# Side-chain substitutions in an antibody Fv against a DUF1858 domain

This site mixes arginine and lysine side chains with methionine and aromatic rings, on a surface of helices and connecting loops. A binder has to cover the nonpolar groups without leaving the neighbouring charges buried and unpaired. The target is a DUF1858 domain-containing protein from Oscillospiraceae. All structures and effects on binding come from a model, and nothing has been assayed.

Target sequence: MDLRNGRITIGEILANPNARAVIQRAYPKVLASPMAARFRGMQLGTAMQYAGRFVPRAQLDRVVARLKEL

Starting Fv: VH: QVQLQQSGAELSKPGASVKMSCKASGYNFTDHRMHWIKQRPGQGLEWIGYIDPFEGDIEYNQNFKDKATLTADKSSSTAYMELSSLTSEDSAVYYCARATAPGLYWGQGTTLTVSS VL: DIQLTQSPSSLAVSAGDNVTMSCKSSQSLFVEEFGLDDLAWYQQKPGQSPKLLIYWASDRASGVPDRFTGSGSGTDFTLTISRVQVEDLAIYYCHQDLRLPTFGGGTKLEIK

Binder residues are labelled HC (heavy chain) or LC (light chain), and unlabelled residues belong to the target. Numbering is sequential along each chain. Each variant is compared with the parent sequence, the best design up to that point.

## CDR-L2 and the surroundings of Arg38

The LC Trp56Asn variant is predicted to bind the target less well. The CDR-L2 tryptophan lies against Phe39 and Tyr50, whereas asparagine only grazes Arg38. The HC Thr100 hydrogen bond to Arg38 and the packing of LC Asp97 against it also disappear. A small amide probably cannot replace the indole as a cover for aromatic rings.

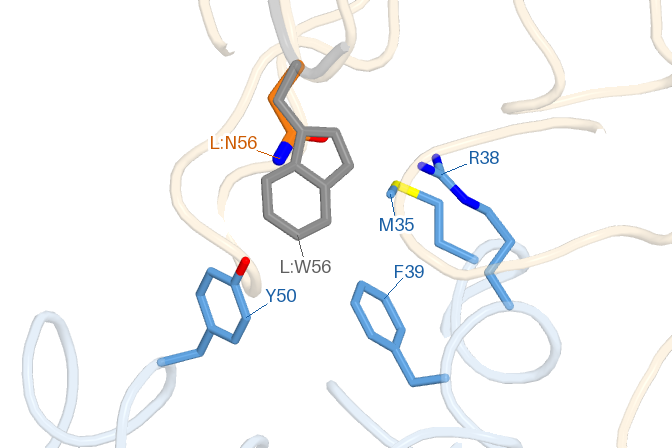
LC Trp56Asn near Met35, Arg38, Phe39 and Tyr50, with the old side chain in gray, the new one in orange and target residues in blue. Each close-up shows one of several predicted models, with close polar atoms joined by dashes; some don't hold up in repeat predictions, and the text doesn't count them.

With HC Gly103Leu and LC Asp38Asn together, the binder is predicted to bind far more weakly than the parent sequence. No reliable complex emerges. In the parent, the CDR-H3 glycine sits at the edge of Arg38, while the CDR-L1 aspartate forms a salt bridge with that arginine and contacts Met35. Added bulk, lost charge or both could be responsible.

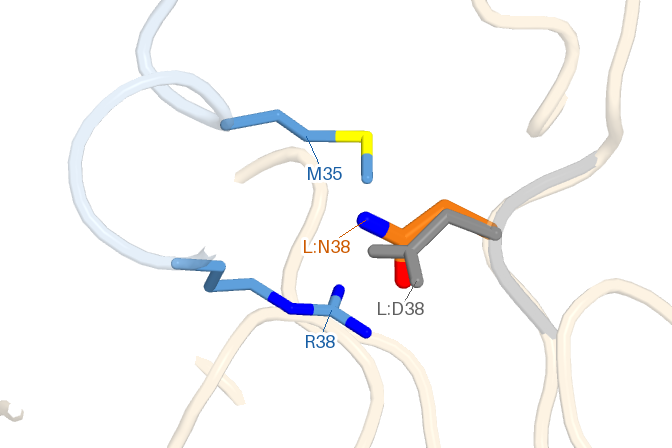
LC Asp38Asn near Met35 and Arg38, with the variant superimposed on the parent's pose.

## CDR-L1 and its heavy-chain counterparts

LC Glu33Arg makes the Fv bind much worse in the model. The CDR-L1 glutamate rests against Lys29 and Val30, and the arginine variant cannot be placed on the target with confidence. Reversing the charge next to a lysine plausibly causes repulsion.

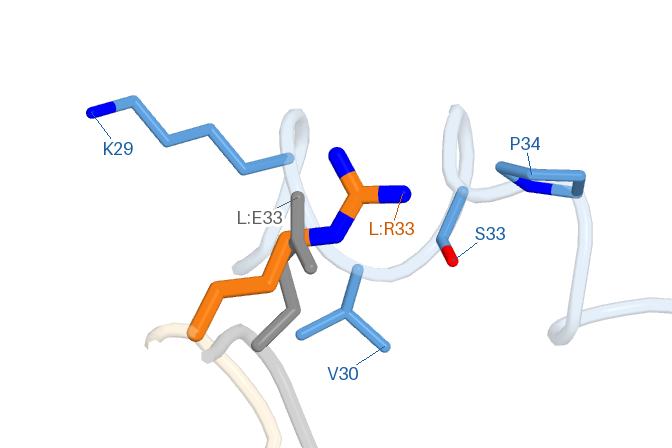
LC Glu33Arg overlaid on the parent's pose, near Lys29, Val30, Ser33 and Pro34.

With HC Asp52Ser and LC Phe34Tyr, predicted binding goes down sharply. The CDR-L1 tyrosine keeps the phenylalanine's contacts with Val30, Ser33, Met35 and Phe39 and adds a hydrogen bond to the Val30 backbone. In CDR-H2, serine gives up the aspartate's salt bridge with Arg40 and makes no stable contact. HC Arg33 also leaves Ala37, and HC Phe54 leaves Leu14 and Ala15. This pattern points toward the missing salt bridge, although neither substitution is tested alone.

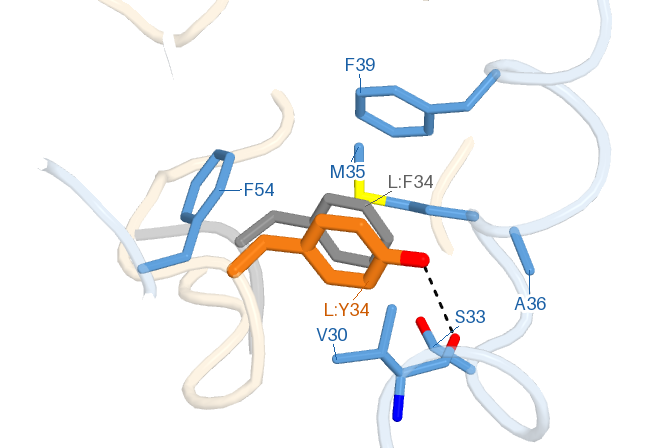
LC Phe34Tyr among Val30, Ser33, Met35, Ala36, Phe39 and Phe54 of the target.

Judged against the parent sequence, HC Thr30Asp with LC Gly35Met confers essentially no change in predicted binding. The CDR-H1 aspartate, like the threonine, only brushes Arg40. The CDR-L1 methionine packs against the target's Phe54, which glycine hardly reaches, but the pair brings no net benefit and is not retained.

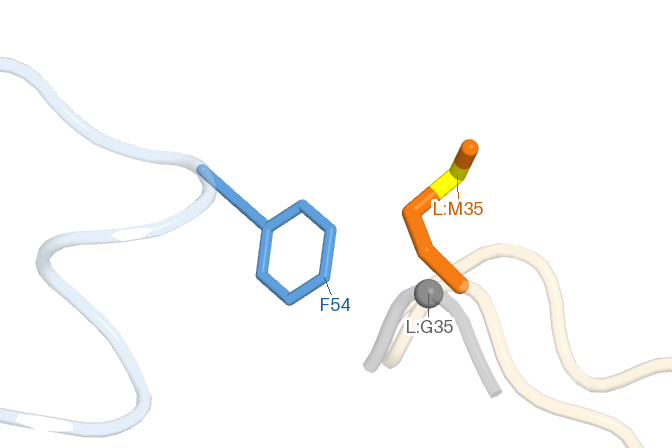
LC Gly35Met beside the target's Phe54.

Variant LC Glu33Gln shows a computed loss in affinity. Glutamine stays against Lys29 but loses Val30. Because it is close to glutamate in size, the result suggests that the negative charge is useful. That fits the larger penalty with arginine, although no salt bridge to Lys29 appears in the parent.

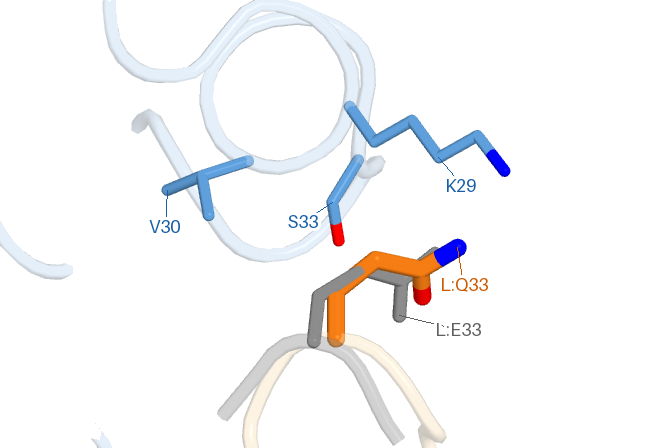
LC Glu33Gln near Lys29, Val30 and Ser33.

## Around Met35

The LC Leu36Asn variant is expected to bind the target worse. The CDR-L1 leucine is one of several side chains enclosing Met35, and asparagine makes only marginal contact. A polar amide is probably a poor partner for the nonpolar methionine.

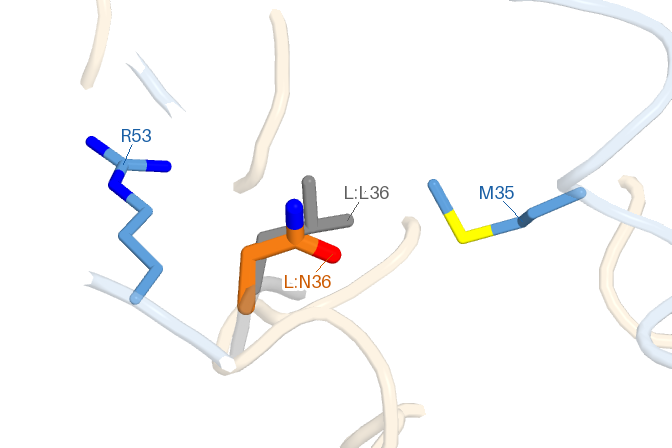
LC Leu36Asn near Met35 and Arg53.

Carrying LC Leu98Ile, the binder is predicted to bind more strongly than the parent sequence. Both isomers make only glancing contact with Pro34 and Met35 from CDR-L3, so local packing does not explain the result. Elsewhere, LC Glu33 gains a hydrogen bond and packing with Ser33, LC Phe34 reaches Ala36, and LC Asp97 loses its salt bridge with Arg38. The β-branched side chain may subtly reposition the light-chain loops. This variant becomes the parent sequence.

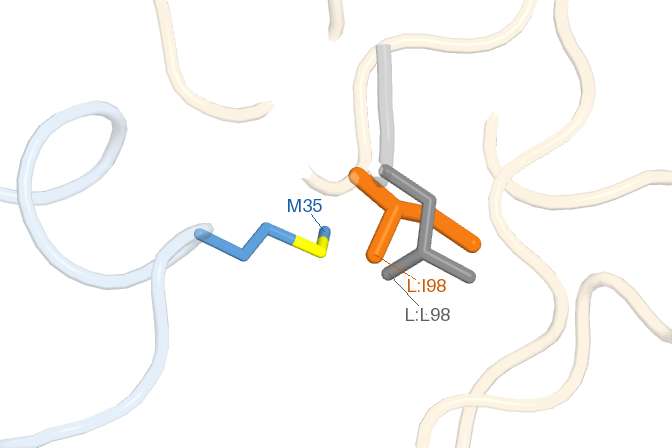
LC Leu98Ile beside Met35.

## CDR-H3 and CDR-H1 along Arg38 to Gly41

HC Ala101Gln makes the Fv bind much worse, according to the model. The CDR-H3 alanine hydrogen-bonds through its backbone to Arg38, including to the arginine's own backbone, and packs against Phe39. Glutamine touches both residues but loses the hydrogen bonds. HC Asp31 also lets go of Thr9 and Arg40, and HC Arg33 of Ala37. A new HC Thr30 backbone hydrogen bond to Arg40 and a restored LC Asp97 salt bridge with Arg38 do not compensate. The longer side chain probably pushes the two backbones apart.

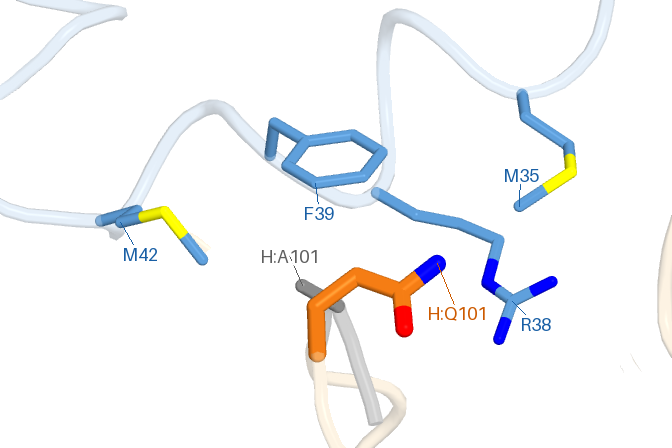
HC Ala101Gln near Met35, Arg38, Phe39 and Met42.

With HC Asp31Leu, predicted binding stays about level. The CDR-H1 aspartate hydrogen-bonds to Thr9 and contacts Arg40 and Gly41. Leucine trades the hydrogen bond for packing on Thr9 and Gly11 and keeps the other contacts. Meanwhile, HC Phe54 loses Leu14 and Ala15, and HC Glu55 loses its salt bridge with Arg20. The new packing may offset these losses, and the parent keeps its aspartate.

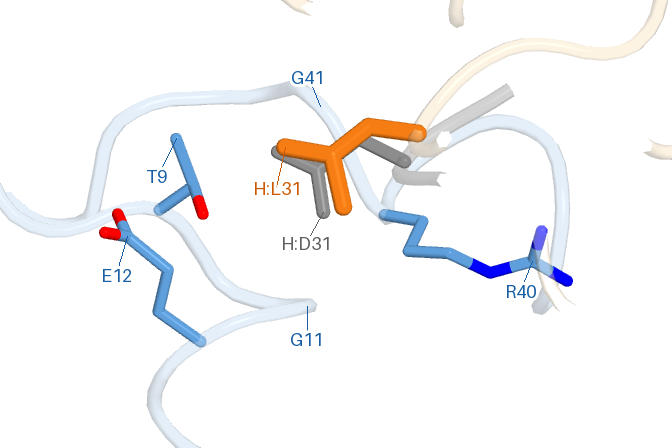
HC Asp31Leu near Thr9, Gly11, Glu12, Arg40 and Gly41.

Relative to the parent sequence, HC Ala101Leu confers greatly diminished predicted binding. The model finds no dependable pose to replace the alanine's close fit against Arg38 and Phe39. Leucine is chemically suited to an aromatic neighbour, so size is a likelier obstacle than polarity.

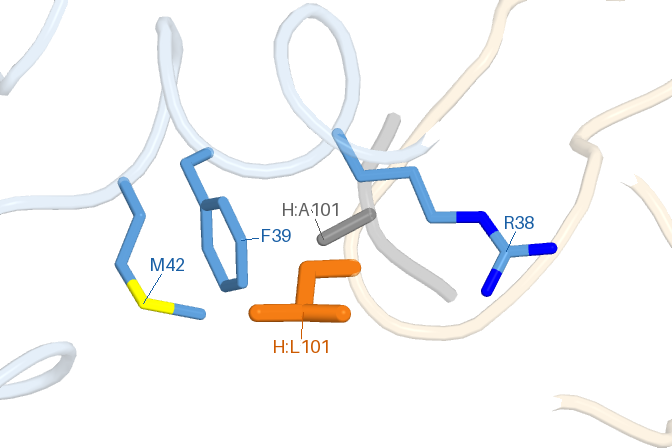
HC Ala101Leu near Arg38, Phe39 and Met42.

Variant HC Ala101Lys shows a large computed loss in affinity. Its placement on the target is again uncertain. A positive charge beside Arg38 may add to the penalty, but the feature that glutamine, leucine and lysine share is greater bulk than alanine.

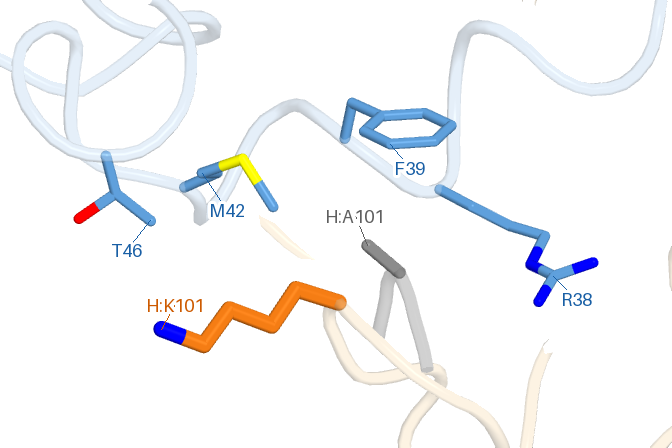
HC Ala101Lys superimposed on the parent's pose, near Arg38, Phe39, Met42 and Thr46.

## The light-chain rim

The variant combining LC Gly35His and LC Asp59Asn is predicted to bind the target better. Histidine places a ring against the target's Phe54, which glycine scarcely touches. In CDR-L2, the aspartate's marginal contact with Arg53 gives way to an asparagine with no consistent partner. Ring-to-ring packing is a plausible source of the gain, but it is not isolated, and methionine reaches the same residue without net benefit in its own pairing. Both substitutions enter the parent sequence.

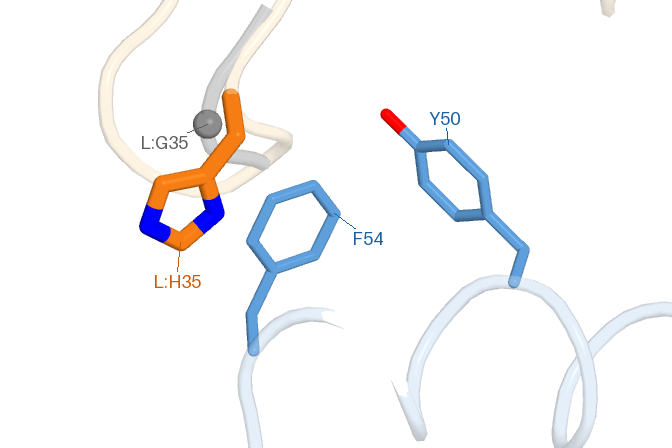
LC Gly35His near the target's Tyr50 and Phe54.

## The heavy-chain neighbours of Arg38 and Arg40

With HC Thr100Glu, the binder is expected to bind more weakly than the parent sequence. This CDR-H3 position keeps its backbone hydrogen bond to Arg38, but the new carboxylate forms no salt bridge. Backbone hydrogen bonds from HC Pro102 to Arg38 and from LC Ile98 to Met35 are lost. Glutamate may disturb the fit of the loops, so an acid near an arginine is not automatically helpful.

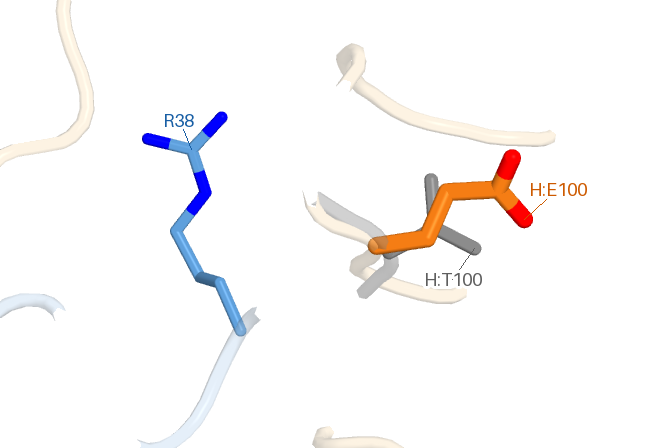
HC Thr100Glu beside Arg38.

HC His32Asn makes the Fv bind about as well as before in the model. The CDR-H1 histidine contacts Gly41, whereas asparagine merely skims Arg40. HC Asp31 loses its contacts with Thr9 and Arg40, and HC Phe54 loses Leu14, while LC Glu33 gains packing on Lys29. This edge of the interface appears to tolerate some rearrangement. The substitution is not carried forward.

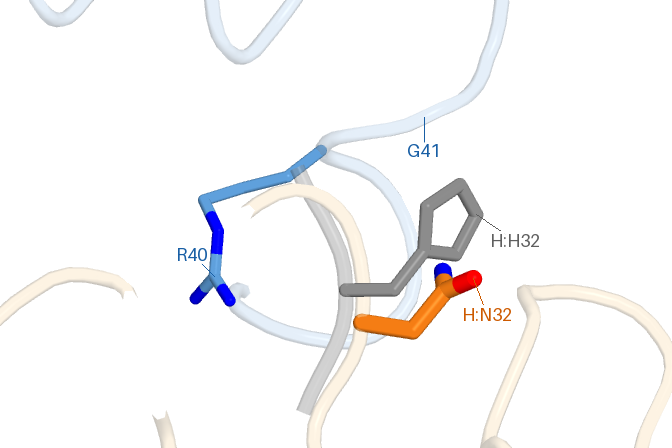
HC His32Asn near Arg40 and Gly41.

## The interface as a whole

The best design carries LC Leu98Ile, LC Gly35His and LC Asp59Asn with an unchanged heavy chain. It is predicted to bind better than the starting Fv, and its interface is modelled with confidence.

Final Fv: VH: QVQLQQSGAELSKPGASVKMSCKASGYNFTDHRMHWIKQRPGQGLEWIGYIDPFEGDIEYNQNFKDKATLTADKSSSTAYMELSSLTSEDSAVYYCARATAPGLYWGQGTTLTVSS VL: DIQLTQSPSSLAVSAGDNVTMSCKSSQSLFVEEFHLDDLAWYQQKPGQSPKLLIYWASNRASGVPDRFTGSGSGTDFTLTISRVQVEDLAIYYCHQDIRLPTFGGGTKLEIK

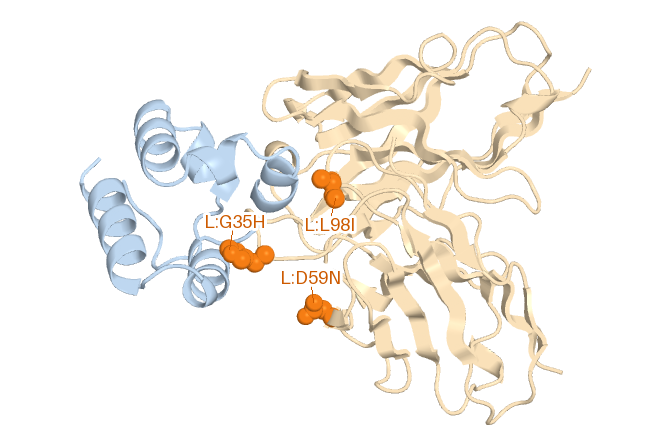
The final complex, with the target in pale blue, the binder in pale orange and side chains that differ from the start as orange spheres.

The predictions favor a binder built around Met35, Arg38 and Phe39. Arg38 is held by the backbone of HC Thr100, Ala101 and Pro102, and a side chain as small as alanine is preferred at HC 101. Nonpolar cover comes from LC Leu36 on Met35, LC Trp56 on Phe39 and LC Phe34 on both. Acids at LC 38 and HC 52 pair with Arg38 and Arg40 and are worth keeping, although each is changed only in a double variant.

Around this core, the predictions favor glutamate at LC 33, isoleucine at LC 98, and histidine at LC 35 together with asparagine at LC 59. HC 31 and HC 32 tolerate the substitutions tried. They disfavor added bulk at HC 101, glutamate at HC 100, a neutral amide or positive charge at LC 33, and small polar replacements for LC Leu36 or LC Trp56.